Biochemist: The target is transthyretin from a teleost fish, a protein known for carrying thyroid hormone. Its sequence is: MHSCSTMARAITFVLFASTLFCCQAAPVDPHGSSDVHCPLNVKILDAMKGAPAGNVALTVFRQGADKTWEKVGSGNTNIAGEVHDLLSEQDFIPGVYRVEFDSKTYWKTEGRTPFHEVAEVVFEAHAEGHRHYTLALLLSPFSYTTTAVVGKGHD

Our starting minibinder, 69 residues long, is: QKEFEEQEKFLLRLIEEIKELDPVDFVLATMYFQHYRLIASDPSYSPSEVRQEFEGAERIFQSMLDEHQ

In silico complex, binder last:
Amino acid sequence: MHSCSTMARAITFVLFASTLFCCQAAPVDPHGSSDVHCPLNVKILDAMKGAPAGNVALTVFRQGADKTWEKVGSGNTNIAGEVHDLLSEQDFIPGVYRVEFDSKTYWKTEGRTPFHEVAEVVFEAHAEGHRHYTLALLLSPFSYTTTAVVGKGHD
Amino acid sequence: QKEFEEQEKFLLRLIEEIKELDPVDFVLATMYFQHYRLIASDPSYSPSEVRQEFEGAERIFQSMLDEHQ
Repeated sequence: MHSCSTMARAITFVLFASTLFCCQAAPVDPHGSSDVHCPLNVKILDAMKGAPAGNVALTVFRQGADKTWEKVGSGNTNIAGEVHDLLSEQDFIPGVYRVEFDSKTYWKTEGRTPFHEVAEVVFEAHAEGHRHYTLALLLSPFSYTTTAVVGKGHD
Repeated sequence: QKEFEEQEKFLLRLIEEIKELDPVDFVLATMYFQHYRLIASDPSYSPSEVRQEFEGAERIFQSMLDEHQ
């Protein structure tokens, strides 16, 4: 029940089910339950399995004027290694953010001893435009690699 | 080694196809490819371990391509 567009299912009309297989609303869901966009997303792969890293816990912090961190979101990756509903566009104000991934618990659950206590991405969300950020993360027990993909809201 | 070169070429071909489909998947595939190359170039990994990493990369890249069909 996330407010962001999530596409995994074909939409079938009872009367024309067979004719609608070609017309699924795949990439752009008309709307979630509210007109909310997902400005901060993640996608995580497990480099040991060659598969998405599911059920990775993460927490999002925003830096305040006094340089302290305020928790502003949290979630767990789904079976596709994704989390889309971390913050609304309204709550994703410009500022410095820190995203902490609990990679240690992930690796322990996978039966491996990880090197890092945590994986982090610290970045600045700028005021210009309705930018959408995806943090791409590749996890190994002794290494993590990350790159941000920045777009202008479904351009 | 010739096997490594063939595996590398094959993965790069898949990455080129992914590049045209999705920018997030392209970034992930590129990072995975770099991971594979580090493993494949490290003599502490056995040929079977390198092959396992190749098969993992092939599996995830193919999955990315299949999702956009």

Where does it sit?

Structural biologist: On a patch of strands and a loop, spanning roughly target K43 to P52 and T134 to V149. The binder's second helix supplies most of the contact, helped by the third. All structures and binding outcomes here come from computation, not measurement. Each variant is compared with the reference, the best design so far.

Biochemist: We begin with Q7→N in the binder's first helix, where the glutamine has no lasting contact with the target.

Structural biologist: That is predicted to boost binding, so it enters the reference. The asparagine stays clear of the target too, and the contacts don't explain the gain.

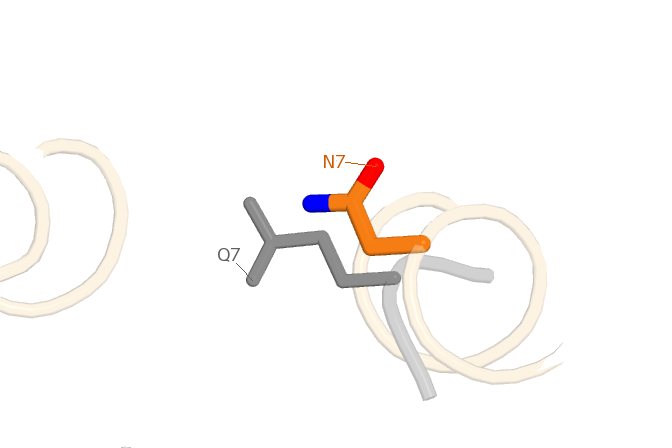
Q7→N has no target residue near enough to draw; close-ups show the old side chain in gray, the new in orange and target residues in blue. Each close-up shows one of several predicted models, with close polar atoms joined by dashes; the text goes by what most predictions agree on, which may be fewer bonds.

Biochemist: What about H35→F in the second helix? The histidine rests against target A47.

Structural biologist: Predicted affinity increases, and we keep the edit. Phenylalanine retains A47 and reaches target M48, L138, S140 and F142. This largely hydrophobic surface probably suits a nonpolar ring better than a polar one.

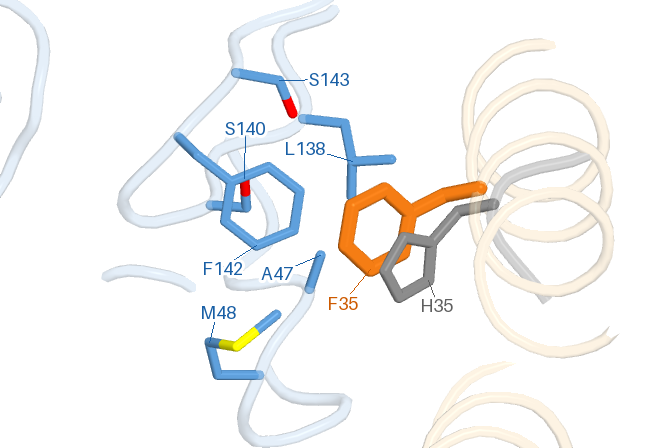
H35→F with target A47, M48, L138, S140, F142 and S143.

Biochemist: And H68→N, near the end of the third helix, where the histidine makes no sustained target contact?

Structural biologist: Predicted binding is essentially unchanged, so H68 stays. Asparagine doesn't engage the target either.

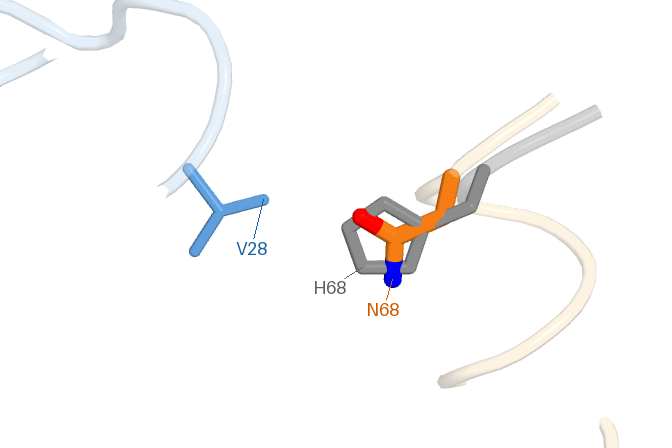
H68→N with target V28.

Biochemist: Binder I60, in the third helix, lies against target L45, G50, A51 and P52. What does I60→M do?

Structural biologist: It comes out behind in the prediction. Methionine meets the same residues, so the contacts alone don't account for it. Perhaps the stiffer, branched isoleucine fits with less loss of freedom.

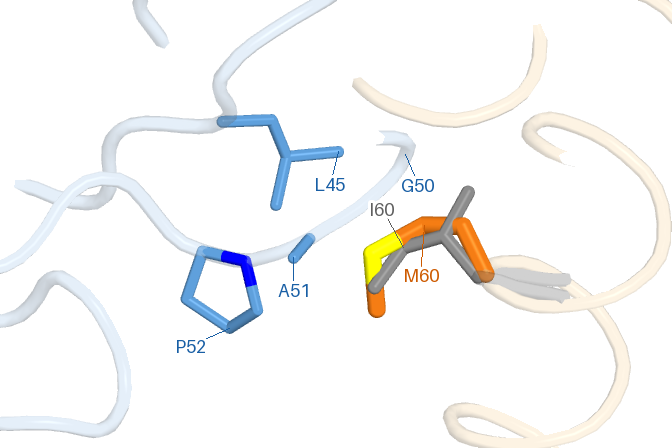
I60→M with target L45, G50, A51 and P52.

Biochemist: Take L28→M in the second helix. The leucine sits against target K43, L45 and A136.

Structural biologist: This edit is predicted to diminish binding. Methionine adds target I44 and L137, while binder I60 loses target P52. Leucine's shape may simply fit better, even though methionine reaches more neighbours.

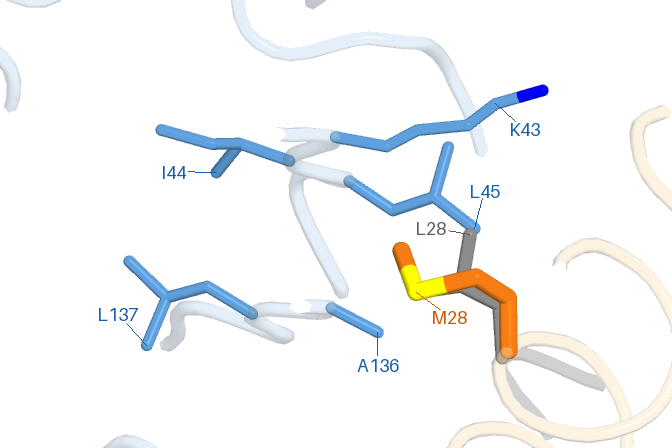
L28→M with target K43, I44, L45, A136 and L137.

Biochemist: Suppose we pair I60→M with M64→L. I60 covers target L45 and G50 to P52, while binder M64 just grazes L45.

Structural biologist: Predicted affinity decreases, so neither is kept. M60 holds the same partners, L64 brushes target K43, and binder E67 gains a salt bridge to that lysine. Since I60→M also fell behind alone, it may be responsible, and the new bridge doesn't rescue the pair.

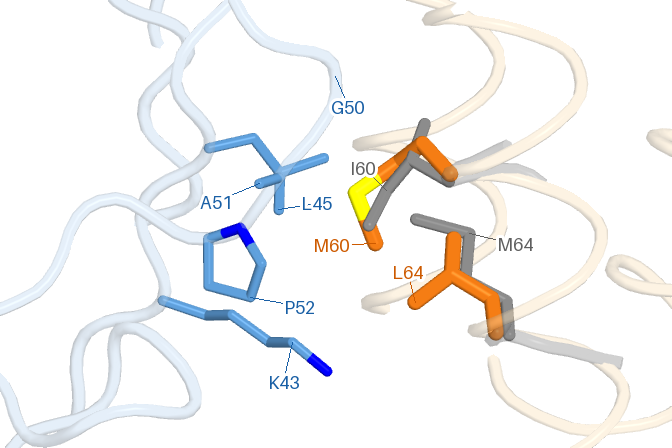
I60→M and M64→L with target K43, L45, G50, A51 and P52.

Biochemist: Binder M31 reaches from the second helix to target A136, L138, T145 and T146. How does M31→N fare?

Structural biologist: It falls far behind in the prediction. Asparagine touches T145 and hydrogen-bonds to target T147, but gives up the other partners, and binder F35 loses L138. A short polar group probably cannot replace the hydrophobic cover methionine gives these strands.

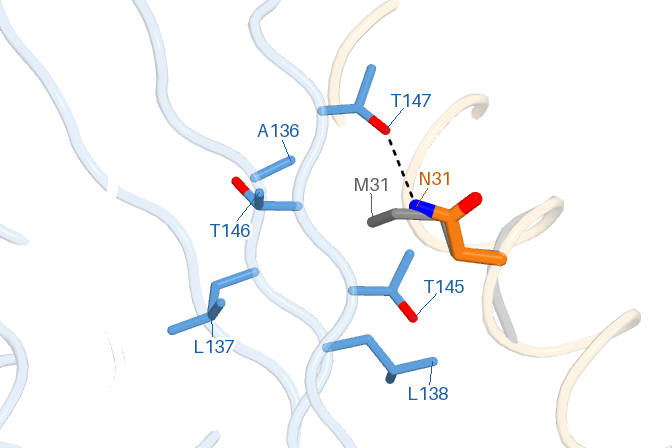
M31→N with target A136, L137, L138, T145, T146 and T147.

Biochemist: How about F35→Y? The phenylalanine contacts target A47, M48, L138, S140 and F142.

Structural biologist: Predicted affinity decreases sharply. Tyrosine keeps A47, L138 and S140 but loses M48 and F142. Its hydroxyl may be hard to accommodate, either crowding the site or giving up water without finding a partner.

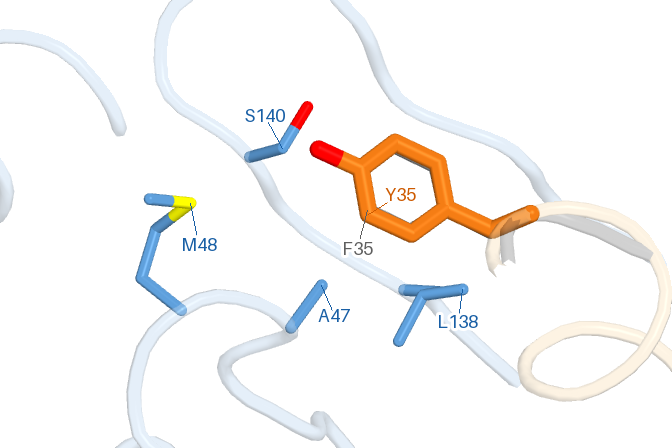
F35→Y with target A47, M48, L138 and S140, the old binder laid onto the new pose.

Biochemist: And F35→L, starting from those same phenylalanine contacts?

Structural biologist: That is predicted to diminish binding greatly. Leucine reaches only target L138 and F142, and binder I60 loses target P52. Being hydrophobic seems insufficient: a broad, flat, nonpolar ring apparently spans loop and strand best. F35 stays.

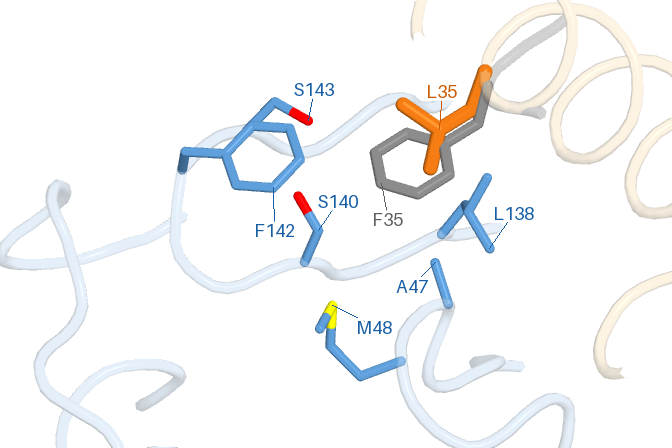
F35→L with target A47, M48, L138, S140, F142 and S143.

Biochemist: Binder E67, in the third helix, only brushes target K43. What happens with E67→D?

Structural biologist: The variant comes out about level in the prediction, and the reference stands. The shorter aspartate has no persistent target contact, suggesting that the glancing one contributed little.

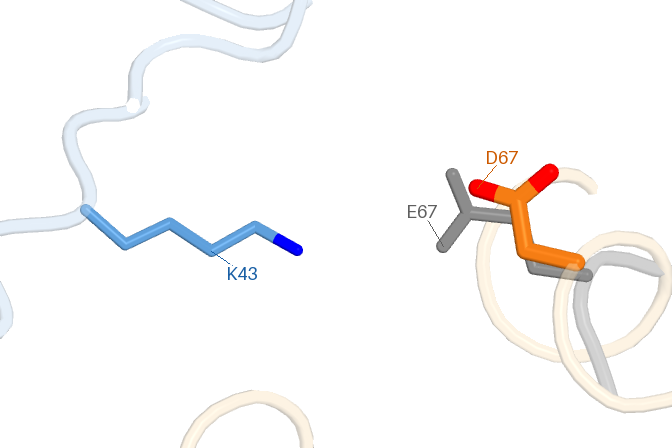
E67→D with target K43.

Biochemist: Consider Y32→M with M64→I. Binder Y32, in the second helix, touches target A47, G50 and L138, and hydrogen-bonds to the backbone of A47 and G50. M64 grazes target L45.

Structural biologist: Predicted affinity hardly moves, and neither edit is adopted. M32 keeps only a contact with A47, I64 sits clear of the target, and binder P23 picks up target V149. The tyrosine's hydrogen bonds look dispensable in this combination, though one change could be offsetting another.

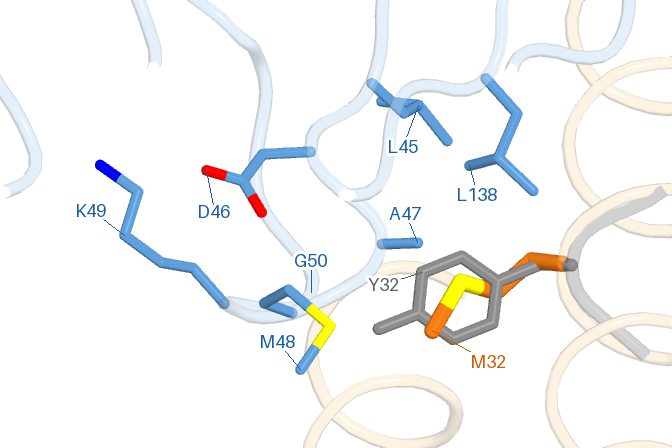
Y32→M with the target stretch L45 to G50 and L138.

Biochemist: What of E53→V with R59→Q, both in the third helix? E53 skims target A47 and M48, and R59 hydrogen-bonds to the backbone of target K49.

Structural biologist: The pair comes out ahead in the prediction and joins the reference. V53 settles against M48, and Q59 bonds to the backbone of both K49 and G50. Meanwhile binder F35 loses target F142, and I60 loses P52. Valine plausibly suits the greasy methionine, and neutral glutamine may sit more easily beside a lysine, but neither edit can be credited separately.

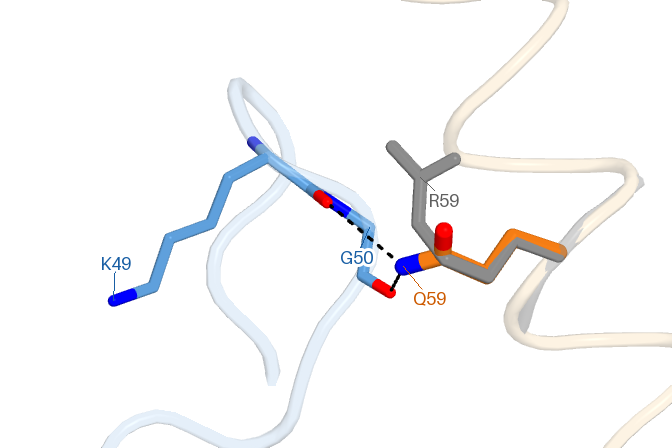
R59→Q with target K49 and G50.

Biochemist: Back to binder L28, against target K43, L45 and A136. What does L28→I give?

Structural biologist: A large decrease in predicted affinity. Isoleucine keeps those partners, and binder Y32 even gains L45, so the contacts offer no explanation. Branching next to the backbone may suit this helix or its packing poorly. Together with the methionine result, it suggests that leucine's particular shape matters.

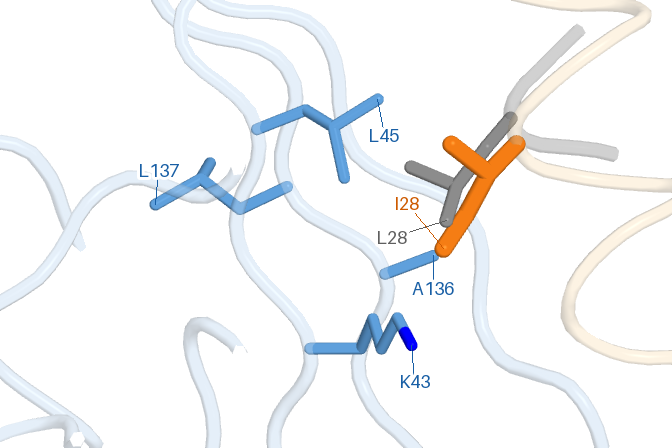
L28→I with target K43, L45, A136 and L137.

Biochemist: Binder G56, in the third helix, lightly touches target K49 and G50. What about G56→D?

Structural biologist: It is predicted to diminish binding severely. Aspartate lies against K49 without forming a salt bridge, while binder F35 loses target S140 and V53 loses M48. A side chain here probably interferes with the loop's close approach, and a partly buried charge could add to the cost.

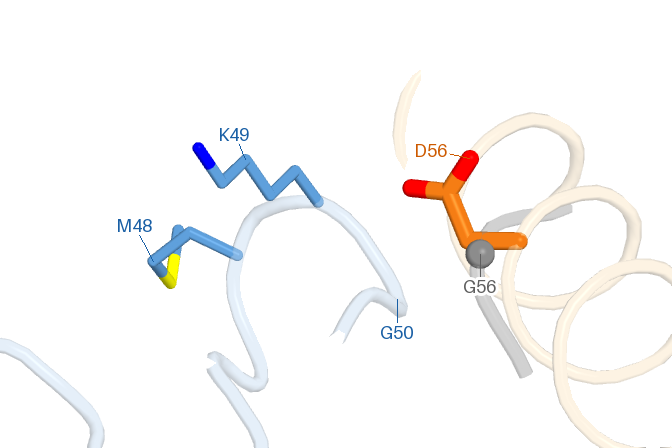
G56→D with target M48, K49 and G50.

Biochemist: And Y32→K? The tyrosine has its backbone hydrogen bonds to target A47 and G50, and also touches L138.

Structural biologist: That variant comes out far behind in the prediction. It cannot be placed reliably on the target, so I can't describe its contacts. Because methionine was tolerated alongside M64→I, I suspect lysine's charge more than the missing ring.

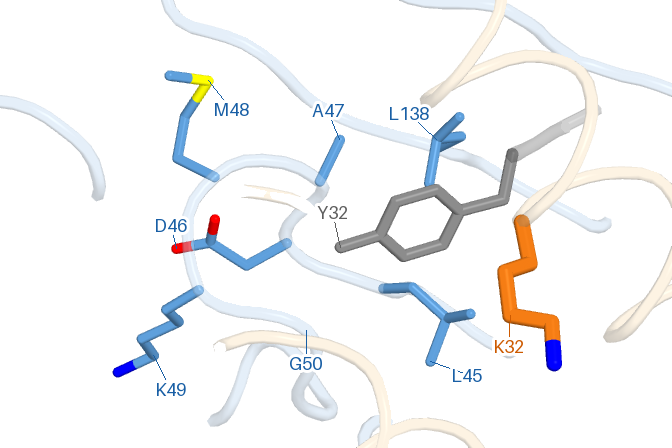
Y32→K with target L45 to G50 and L138, the variant laid onto the earlier design's pose.

Biochemist: What about G56→Y, again replacing the glycine that skims target K49 and G50?

Structural biologist: Predicted affinity decreases, though less than with aspartate. Tyrosine contacts target M48, K49 and G50, but binder F35 and V53 both lose M48, and Y32 loses its hydrogen bond to G50. As with aspartate, added bulk seems to disturb the neighbours, so glycine stays.

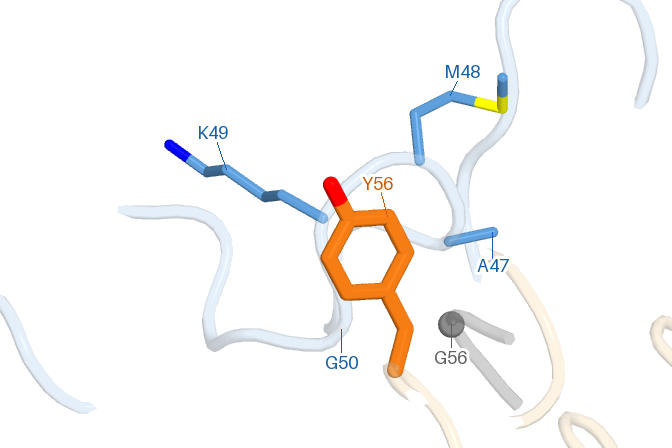
G56→Y with target A47, M48, K49 and G50.

Biochemist: Which design is best overall?

Structural biologist: The one carrying Q7→N, H35→F, E53→V and R59→Q. It comes out far ahead of the start in the prediction, with a confidently modelled interface. Its sequence is: QKEFEENEKFLLRLIEEIKELDPVDFVLATMYFQFYRLIASDPSYSPSEVRQVFEGAEQIFQSMLDEHQ

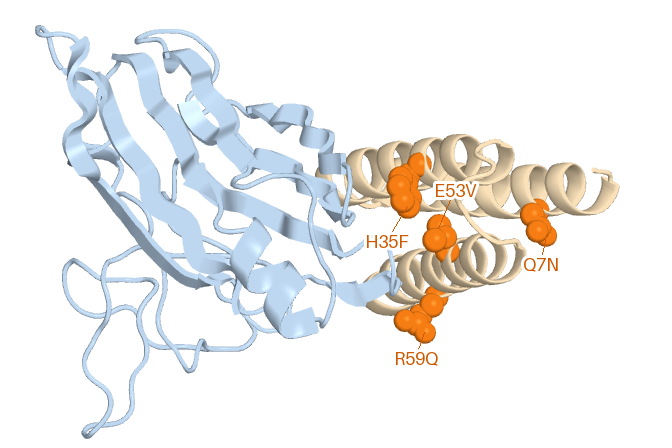
The whole final complex, with the target in pale blue, the binder in pale orange and side chains that differ from the start as orange spheres.

Biochemist: So what does this target want from a binder?

Structural biologist: The predictions favor a closely fitted hydrophobic face on the second helix: leucine at 28 against target L45 and A136, methionine at 31 across the strands, and phenylalanine at 35 spanning A47, M48 and L138. Position 32 seems to want a sizeable uncharged residue. Binder V24 and V27 extend this face to target V149, and D25 forms a salt bridge with target K43, though none of these was varied.

On the third helix, they favor isoleucine at 60, glycine at 56 to leave room for the target's loop, and valine at 53 together with glutamine at 59. Asparagine at 7 is favored for reasons the interface doesn't reveal.

They argue against a short polar residue at 31, lysine at 32, bulk or charge at 56, and even conservative swaps at 28, 35 and 60. In these models, an extra contact or hydrogen bond is no guarantee of a better fit.